Q: What are the two sequences?

A: The target is a peptidyl-prolyl cis-trans isomerase, or possibly one domain of it: MRNAQKGDTVLIKFTCSFDDGSEITTTGEKEPLELTIGEGKLIDCFEQSLIGMSEGQQKTIHLRPEQVVGERRPELISELPLHVLPEQDEDLEVGSRVMVKDNNGNDVKATVTRLTDQNVTIDANHPLAGEALTFDVELIEFAYFLCK

The starting design is an 82-residue minibinder: PKLILKAENGEYFTIEPVKGRYLIIHFDKDGNELARFLSTPEEVEEEFMEVIRNMSERKREIMLFALEMAERILEDEYKRQQ

Predicted starting complex, target first:
């Protein structure tokens, strides 16, 4: 009986949802997905949870926020003068996504949460900050240079 | 392979690589096709944002994350078609 290891390529079916059952993403019914474990194409902790699974095994994986993108961080919410934002193709509104500089000078995307004549409040938290996720996964089979 | 991105009100999108592009199809809750588009990897986010512009701010962010995840998952198949 073969057990999945880091570096194995497997065919899986999965559904990713919030803890309240709201689904985010799922594989098609007849469309298993090829994944190489450890490549980082999905959430790292989810990929690591595949290690040890055998063909045909089903598993429910619960990831806490720190295993996803982390908790929501209030310090990533800032009020800035409106003029410091780059020019936008469209007028800014609450909900707009903008590019700003962090304290190290790196570009980060943020969401406008409040807007006045002179100031903008931005939230640079990842959209999933503070969210736990549940994956329901089935390992369908191991891939051996599929489609050759 | 194809991934399903869940939207509001039972609606959903499918995404799959087709001949150097991503085919995205929008379905209503009963599985009827509402729209479809083919996008290059460079254009897909902008085109998808236009399709989901009327969703709530929170849901739009989640949908973009789901799209980004789907692109990463489908990257190997996309490259095989090149």
């Amino acid at each position: 009986m073969r057990n999945a290891q880091k570096g194995d390529t497997v065919l899986i079916k999965f559904t990713c949802s919030f803890d309240d059952g709201s689904e985010i993403t799922t594989t098609g019914e007849k469309e298993p997905l090829e994944l190489t474990i450890g490549e980082g194409k999905l959430i790292d902790c989810f990929e690591q949870s595949l290690i040890g699974m055998s063909e045909g095994q089903q598993k429910t994986i619960h990831l806490r926020p720190e295993q996803v993108v982390g908790e929501r961080r209030p310090e990533l919410i800032s009020e800035l003068p409106l003029h410091v934002l780059p020019e936008q193709d469209e007028d800014l509104e609450v909900g707009s996504r903008v590019m700003v500089k962090d304290n190290n000078g790196n570009d980060v995307k943020a969401t406008v949460t409040r807007l006045t004549d002179q100031n903008v409040t931005i939230d640079a938290n990842h959209p999933l900050a503070g969210e736990a996720l549940t994956f329901d996964v089935e390992l369908i089979e191991f891939a051996y240079f599929l489609c050759k | 392979p194809k991934l399903i991105l869940k939207a509001e009100n039972g609606e959903y999108f499918t995404i799959e690589p087709v001949k150097g592009r991503y085919l995205i199809i929008h379905f209503d809750k009963d599985g009827n096709e509402l729209a479809r588009f083919l996008s290059t990897p460079e254009e897909v986010e902008e085109e998808f944002m236009e399709v989901i512009r009327n969703m709530s701010e929170r849901k739009r962010e989640i949908m973009l994350f789901a799209l980004e995840m789907a692109e990463r998952i489908l990257e190997d198949e996309y490259k095989r078609q090149q």

Q: Where do they meet?

A: The binder's first strand pairs with the target's strand around Ile24 and Thr26. Its second helix lies across the target's hydrophobic Phe14, Phe18, Leu33, Leu42 and Leu128, with charged residues such as Glu34, Lys41 and Glu131 nearby. All structures and binding effects here are computed predictions, not experimental measurements. Each variant is compared with the parent sequence, meaning the best design so far.

Q: What does lysine in place of Glu8, in the loop after the binder's first strand, do?

A: It is expected to help. Glutamate has no steady partner, whereas lysine rests against the target's Asp20, and a positive charge probably suits that acidic neighbor better. The pose also shifts, with the binder's Ile4 now hydrogen-bonding to the backbone of the target's Thr25. Lys8 joins the parent sequence.

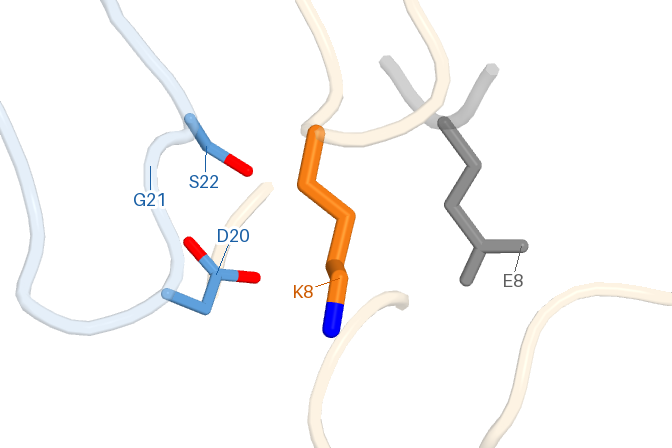
Lysine (orange) in place of Glu8 (gray) near the target's Asp20, Gly21 and Ser22 (blue), with the old binder laid onto the new pose. Only one of the repeated predictions is pictured each time, with dashes for its possible hydrogen bonds; the text follows the consensus of the predictions, so the two can differ.

Q: What about leucine in place of Arg58, on the second helix?

A: That comes out far behind in the prediction. Arginine forms a salt bridge with the target's Glu131 and a hydrogen bond to the backbone of Pro127. Leucine can make neither and finds no lasting contact. In this parent, Arg58 may be the main link to Glu131, and it stays.

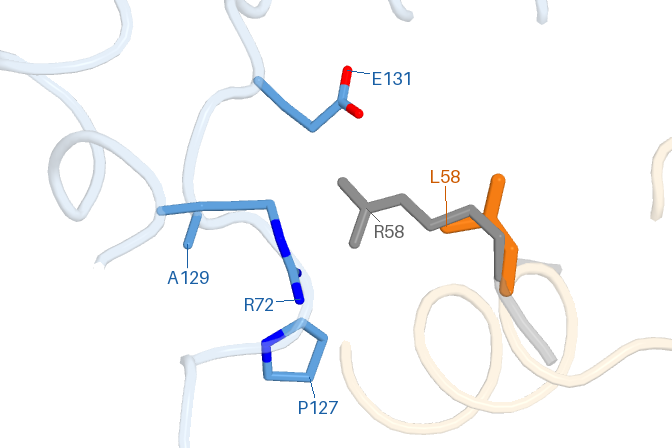
Leucine in place of Arg58, with the target's Arg72, Pro127, Ala129 and Glu131.

Q: And asparagine in place of Arg60, on the same helix?

A: It is expected to hurt badly. Arginine only grazes the target's Val94 and Gly95, and asparagine has no consistent contact. The pose shifts and the strand pairing changes, but so light a contact hardly explains the size of the loss.

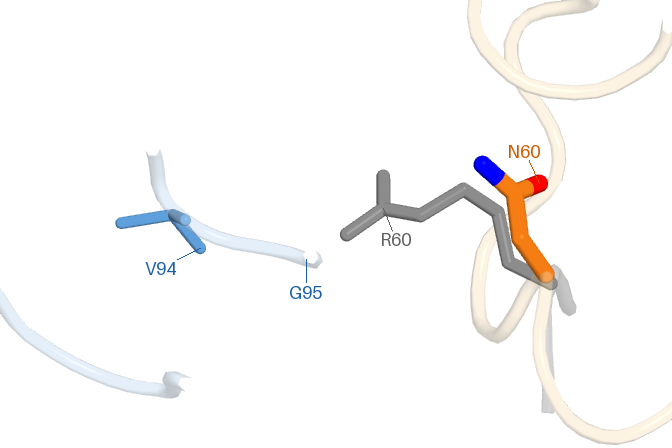
Asparagine in place of Arg60, near the target's Val94 and Gly95.

Q: How does glutamine in place of Met63 fare?

A: Far behind, with no reliable pose predicted. This helix methionine merely brushes the target's Ser22, so the contacts offer little explanation. It may support the binder's own fold in a way that polar glutamine cannot.

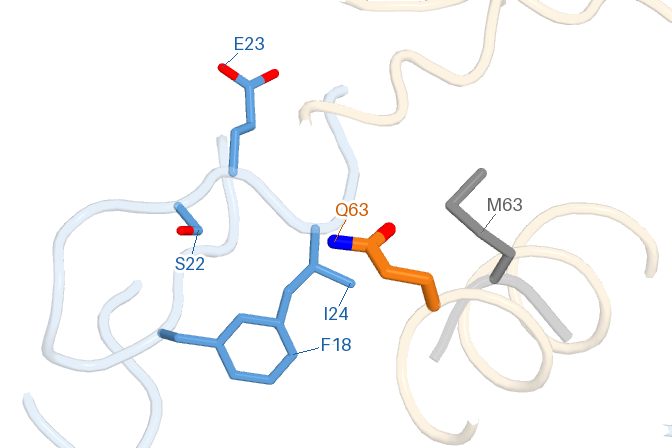
Glutamine in place of Met63, with the target's Phe18, Ser22, Glu23 and Ile24.

Q: Suppose the helix takes leucine in place of Arg58, lysine in place of Ile62 and valine in place of Arg72.

A: Together they come out behind in the prediction. Leu58 only skims the target's Glu131, and Val72 touches Lys41 but lacks arginine's hydrogen bond to its backbone. Lys62 keeps isoleucine's contact with Phe18 and adds salt bridges to Asp20 and Glu131. Those may offset some of the losses, but the effects cannot be separated, and the variant is dropped.

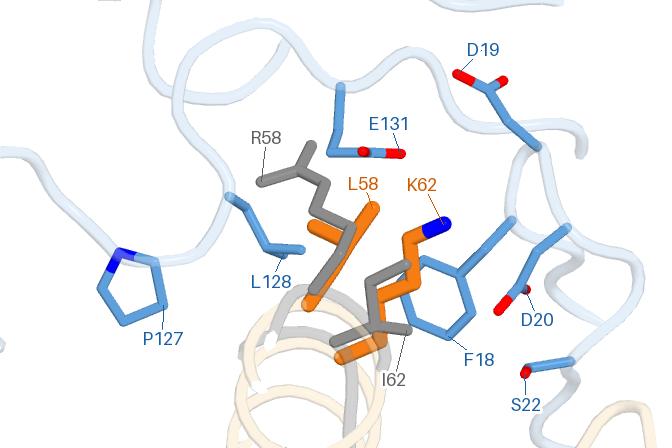
Lysine in place of Ile62 and leucine in place of Arg58, near the target's Phe18, Asp20, Pro127 and Glu131.

Q: What about methionine in place of Pro1, lysine in place of Ile62 and glutamine in place of Glu77?

A: This combination is expected to help. At the binder's N-terminus, proline barely reaches the target's Glu31, while methionine lies against Thr26 and Leu33. Lys62 again bridges Asp20 and Glu131, its hydrocarbon stem still resting on Phe18. Farther along the helix, Glu77 has no regular partner, but glutamine meets Leu33 and hydrogen-bonds to the backbone of Glu34. No single substitution can take the credit, and all three are carried forward.

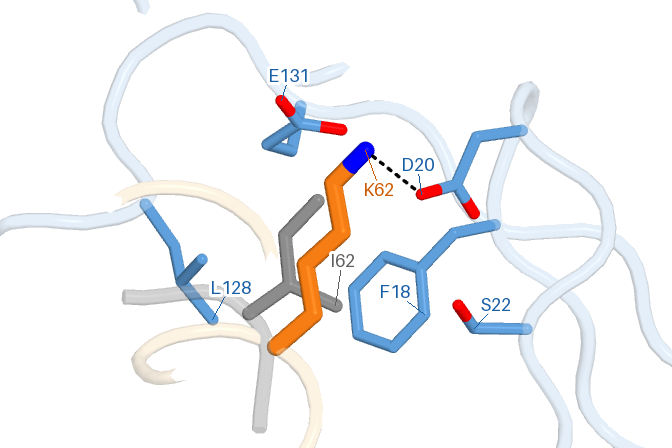
Lysine in place of Ile62, among the target's Phe18, Asp20, Ser22, Leu128 and Glu131.

Q: What happens with proline in place of Arg80, near the end of that helix?

A: The variant falls far behind in the prediction. Arginine forms salt bridges with the target's Glu34 and Glu39, and hydrogen bonds with Thr36 and the Glu34 backbone. Proline loses all of these and, lacking a backbone NH, may also disrupt the helix.

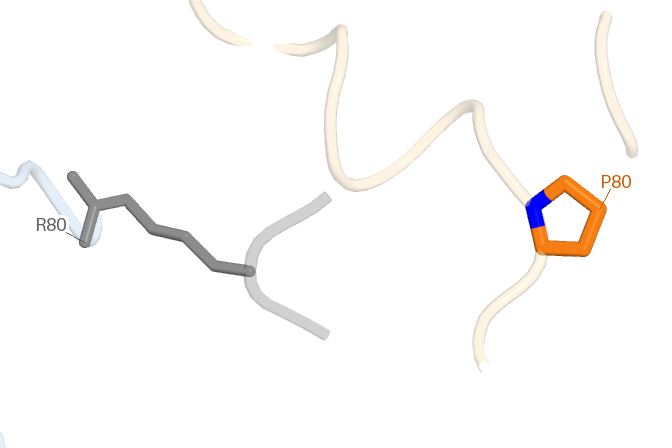
Proline in place of Arg80, with the old binder laid onto the new pose and no target residue close enough to draw.

Q: And leucine in place of Ala66, in the middle of the helix?

A: Leucine comes out ahead in the prediction. Alanine reaches only the target's Ile24, while leucine also contacts Phe18, Ser22 and Glu23. The larger hydrophobic side chain probably fills space that alanine leaves empty. Leu66 enters the parent sequence.

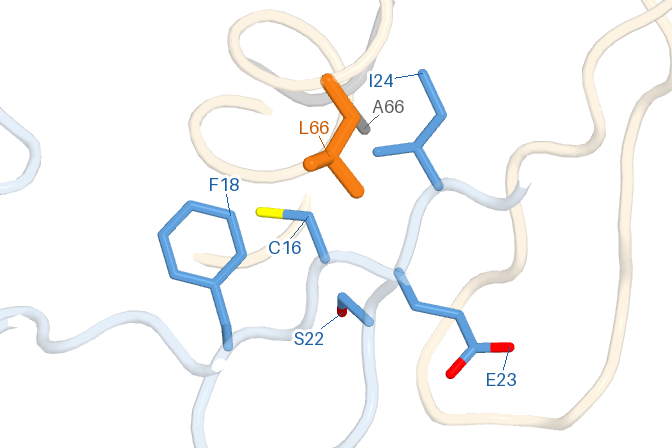
Leucine in place of Ala66, with the target's Cys16, Phe18, Ser22, Glu23 and Ile24.

Q: How about arginine in place of Lys2, tyrosine in place of Leu66 and asparagine in place of Arg80?

A: The set is expected to hurt greatly. Just before the binder's first strand, Lys2 hydrogen-bonds through its backbone to the target's Thr27 and Glu31, whereas arginine only brushes Thr26 and Thr27. Tyr66 keeps Phe18 but loses leucine's other partners, perhaps because its ring fits poorly. Asn80, short and uncharged, gives up the bonds to Glu34, Thr36 and Glu39. Any of these could contribute.

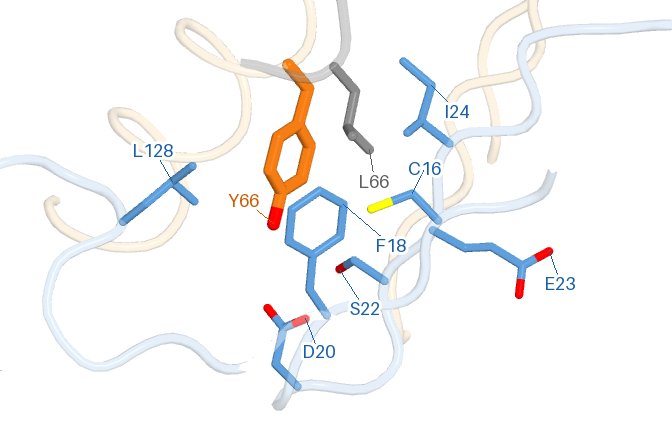
Tyrosine in place of Leu66, near the target's Phe18, Ser22, Glu23 and Ile24.

Q: What does phenylalanine in place of Lys6 do on the first strand?

A: It lands far behind in the prediction. The backbone hydrogen bond to the target's Glu23 survives, and the ring even lies against that residue. Elsewhere, the binder's Lys2 loses its bond to Glu31, and its Met69 loses touch with Phe14. The contacts leave the cause unclear, though removing a positive charge beside a glutamate may matter.

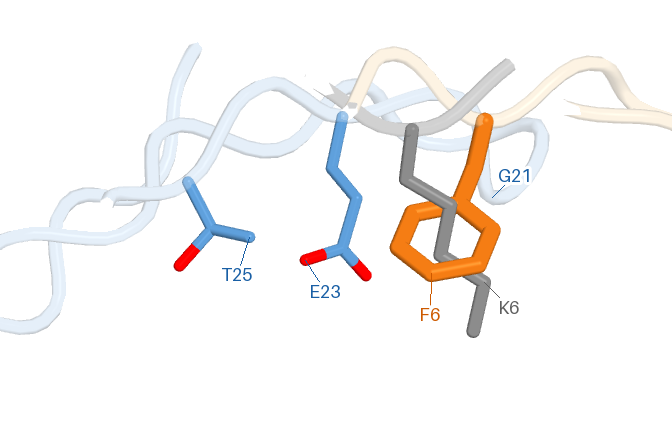
Phenylalanine in place of Lys6, beside the target's Gly21, Glu23 and Thr25.

Q: And glutamate in place of Leu38, on the binder's fourth strand?

A: The prediction is essentially unchanged. Neither residue has a steady contact with the target, which probably explains the tolerance. The parent sequence keeps leucine.

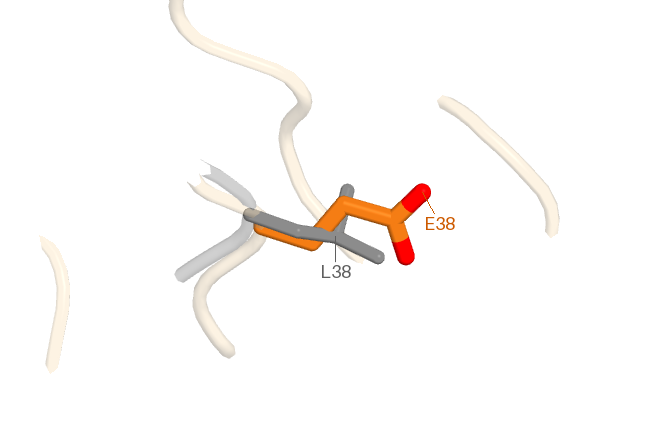
Glutamate in place of Leu38, with no target residue near enough to draw.

Q: What about arginine in place of Lys62?

A: It comes out level in the prediction. Arginine preserves the salt bridges to the target's Asp20 and Glu131 and the contact with Phe18, so either long, positive side chain seems to serve. Lysine stays.

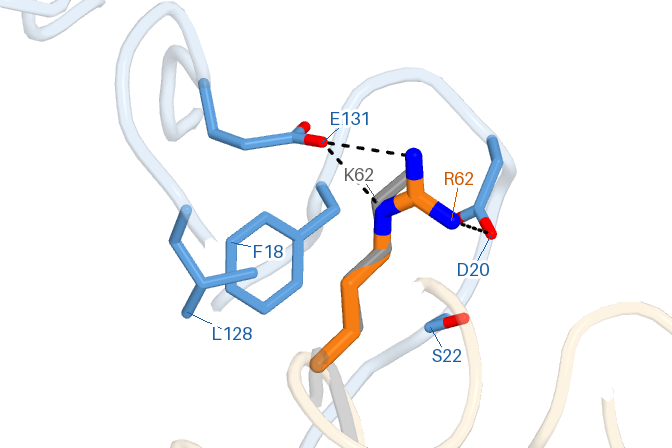
Arginine in place of Lys62, among the target's Phe18, Asp20 and Glu131.

Q: Take tyrosine in place of Leu5, glutamine in place of Met69 and valine in place of Ile73.

A: These are expected to hurt severely, and no dependable pose emerges. In the parent, Leu5 on the strand touches the target's Ile24. On the helix, Met69 covers Phe14, Cys16, Ile24 and Leu42, and Ile73 meets Phe14, Leu33 and Leu42. Making these residues respectively bulkier, more polar and smaller plausibly spoils the hydrophobic center of the interface, though the blame cannot be divided.

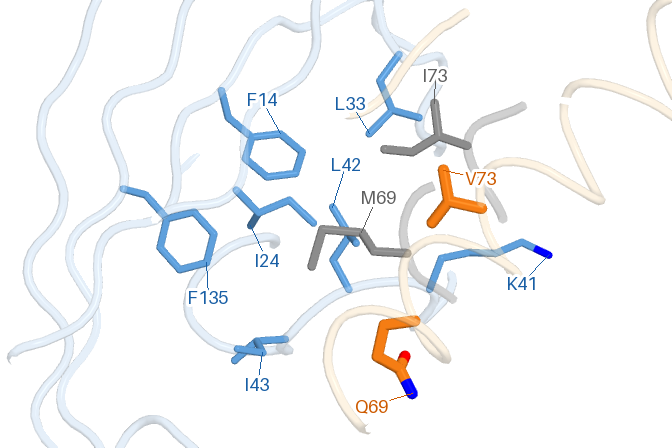
Glutamine in place of Met69 and valine in place of Ile73, with the target's Phe14, Ile24, Leu33 and Leu42.

Q: How does arginine in place of Lys6 compare?

A: It is expected to make little difference, and lysine remains. The backbone hydrogen bond to the target's Glu23 persists. Since phenylalanine keeps that bond too yet fares much worse, the position may prefer a flexible, positive side chain.

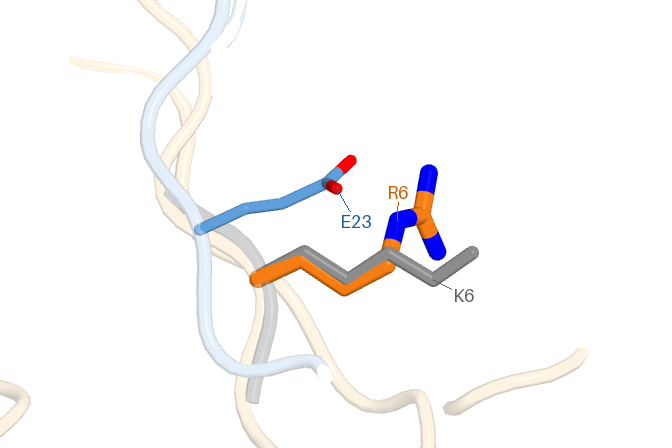
Arginine in place of Lys6, beside the target's Glu23.

Q: And tyrosine in place of Leu3, on the same strand?

A: That comes out far behind in the prediction. Leucine sits against the target's Thr26, while tyrosine only grazes Thr25, Thr26, Thr27 and Leu33. The binder's Lys8, Met69 and Gln77 also lose contacts, suggesting that the bulky ring unsettles both strand and helix.

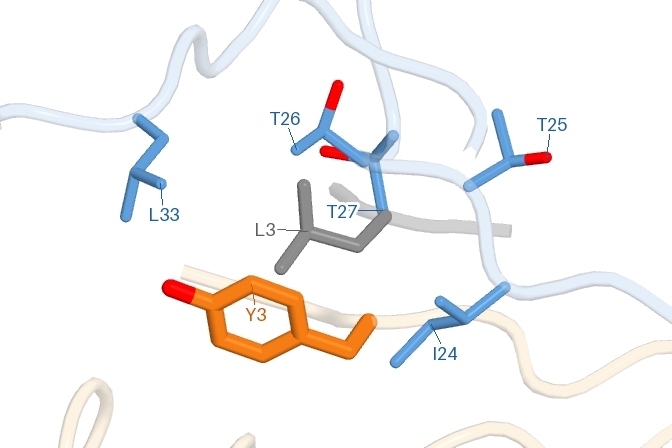
Tyrosine in place of Leu3, near the target's Ile24, Thr25, Thr26, Thr27 and Leu33.

Q: What does leucine in place of Arg58 do in the current parent sequence?

A: This time the prediction is about even. The salt bridge to the target's Glu131 disappears, and leucine only skims Pro127, Leu128 and Glu131. The binder's Lys62 now also pairs with Glu131, which may make Arg58 dispensable, although the parent has changed elsewhere too. A substitution's cost can depend on the sequence around it. Arginine is retained.

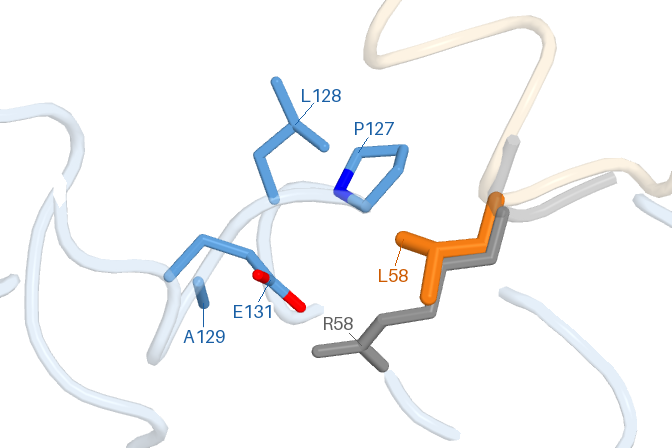
Leucine in place of Arg58, with the target's Pro127, Leu128, Ala129 and Glu131.

Q: What about tyrosine in place of Ala70, on the second helix?

A: It is expected to hurt badly, leaving no trustworthy pose. Alanine lies just within reach of the target's Ile24, and there may be no room for a ring between that residue and the rest of the binder.

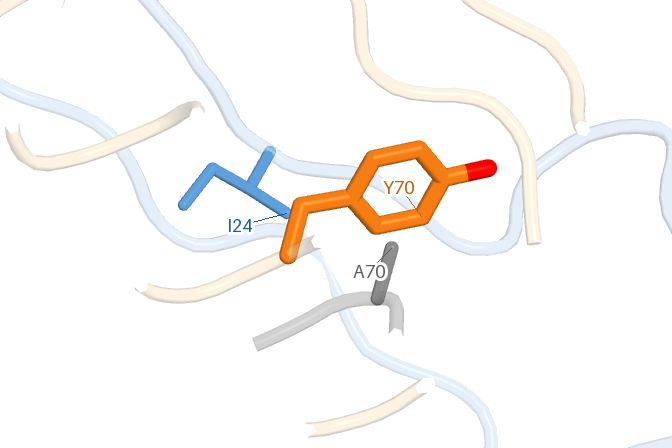
Tyrosine in place of Ala70, next to the target's Ile24.

Q: Which design is best overall?

A: The one that combines Met1, Lys8, Lys62, Leu66 and Gln77. It comes out far ahead of the starting design in the prediction, with a confidently modelled interface.

Its sequence is: MKLILKAKNGEYFTIEPVKGRYLIIHFDKDGNELARFLSTPEEVEEEFMEVIRNMSERKREKMLFLLEMAERILEDQYKRQQ

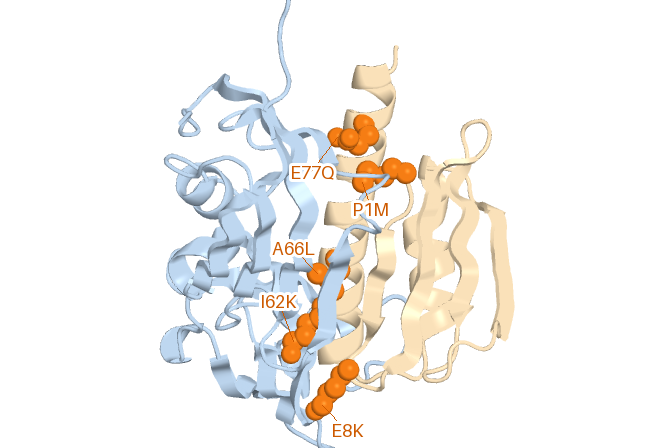
The final complex, with the target in pale blue, the binder in pale orange and side chains that differ from the start as orange spheres.

Q: So what does this target want from a binder?

A: The predictions favor a strand paired with the target's Glu23 to Thr25, beside a helix that covers the hydrophobic patch around Phe14, Phe18, Ile24 and Leu42. The binder's Phe65, Leu66, Met69 and Ile73 supply that cover, with leucine preferred to alanine at 66. Leu3 and Leu5 pack against the target from the strand.

Around this center, the predictions favor long, positive side chains facing the target's acids: Lys8 by Asp20, lysine or arginine at 6 by Glu23, either one at 62 between Asp20 and Glu131, and Arg80 by Glu34 and Glu39. Arg58 appears to matter less once Lys62 is present.

They disfavor phenylalanine at binder position 6, tyrosine at 3 or 70, and proline at 80. They also argue against asparagine in place of Arg60 and glutamine in place of Met63, even though both original residues hardly touch the target.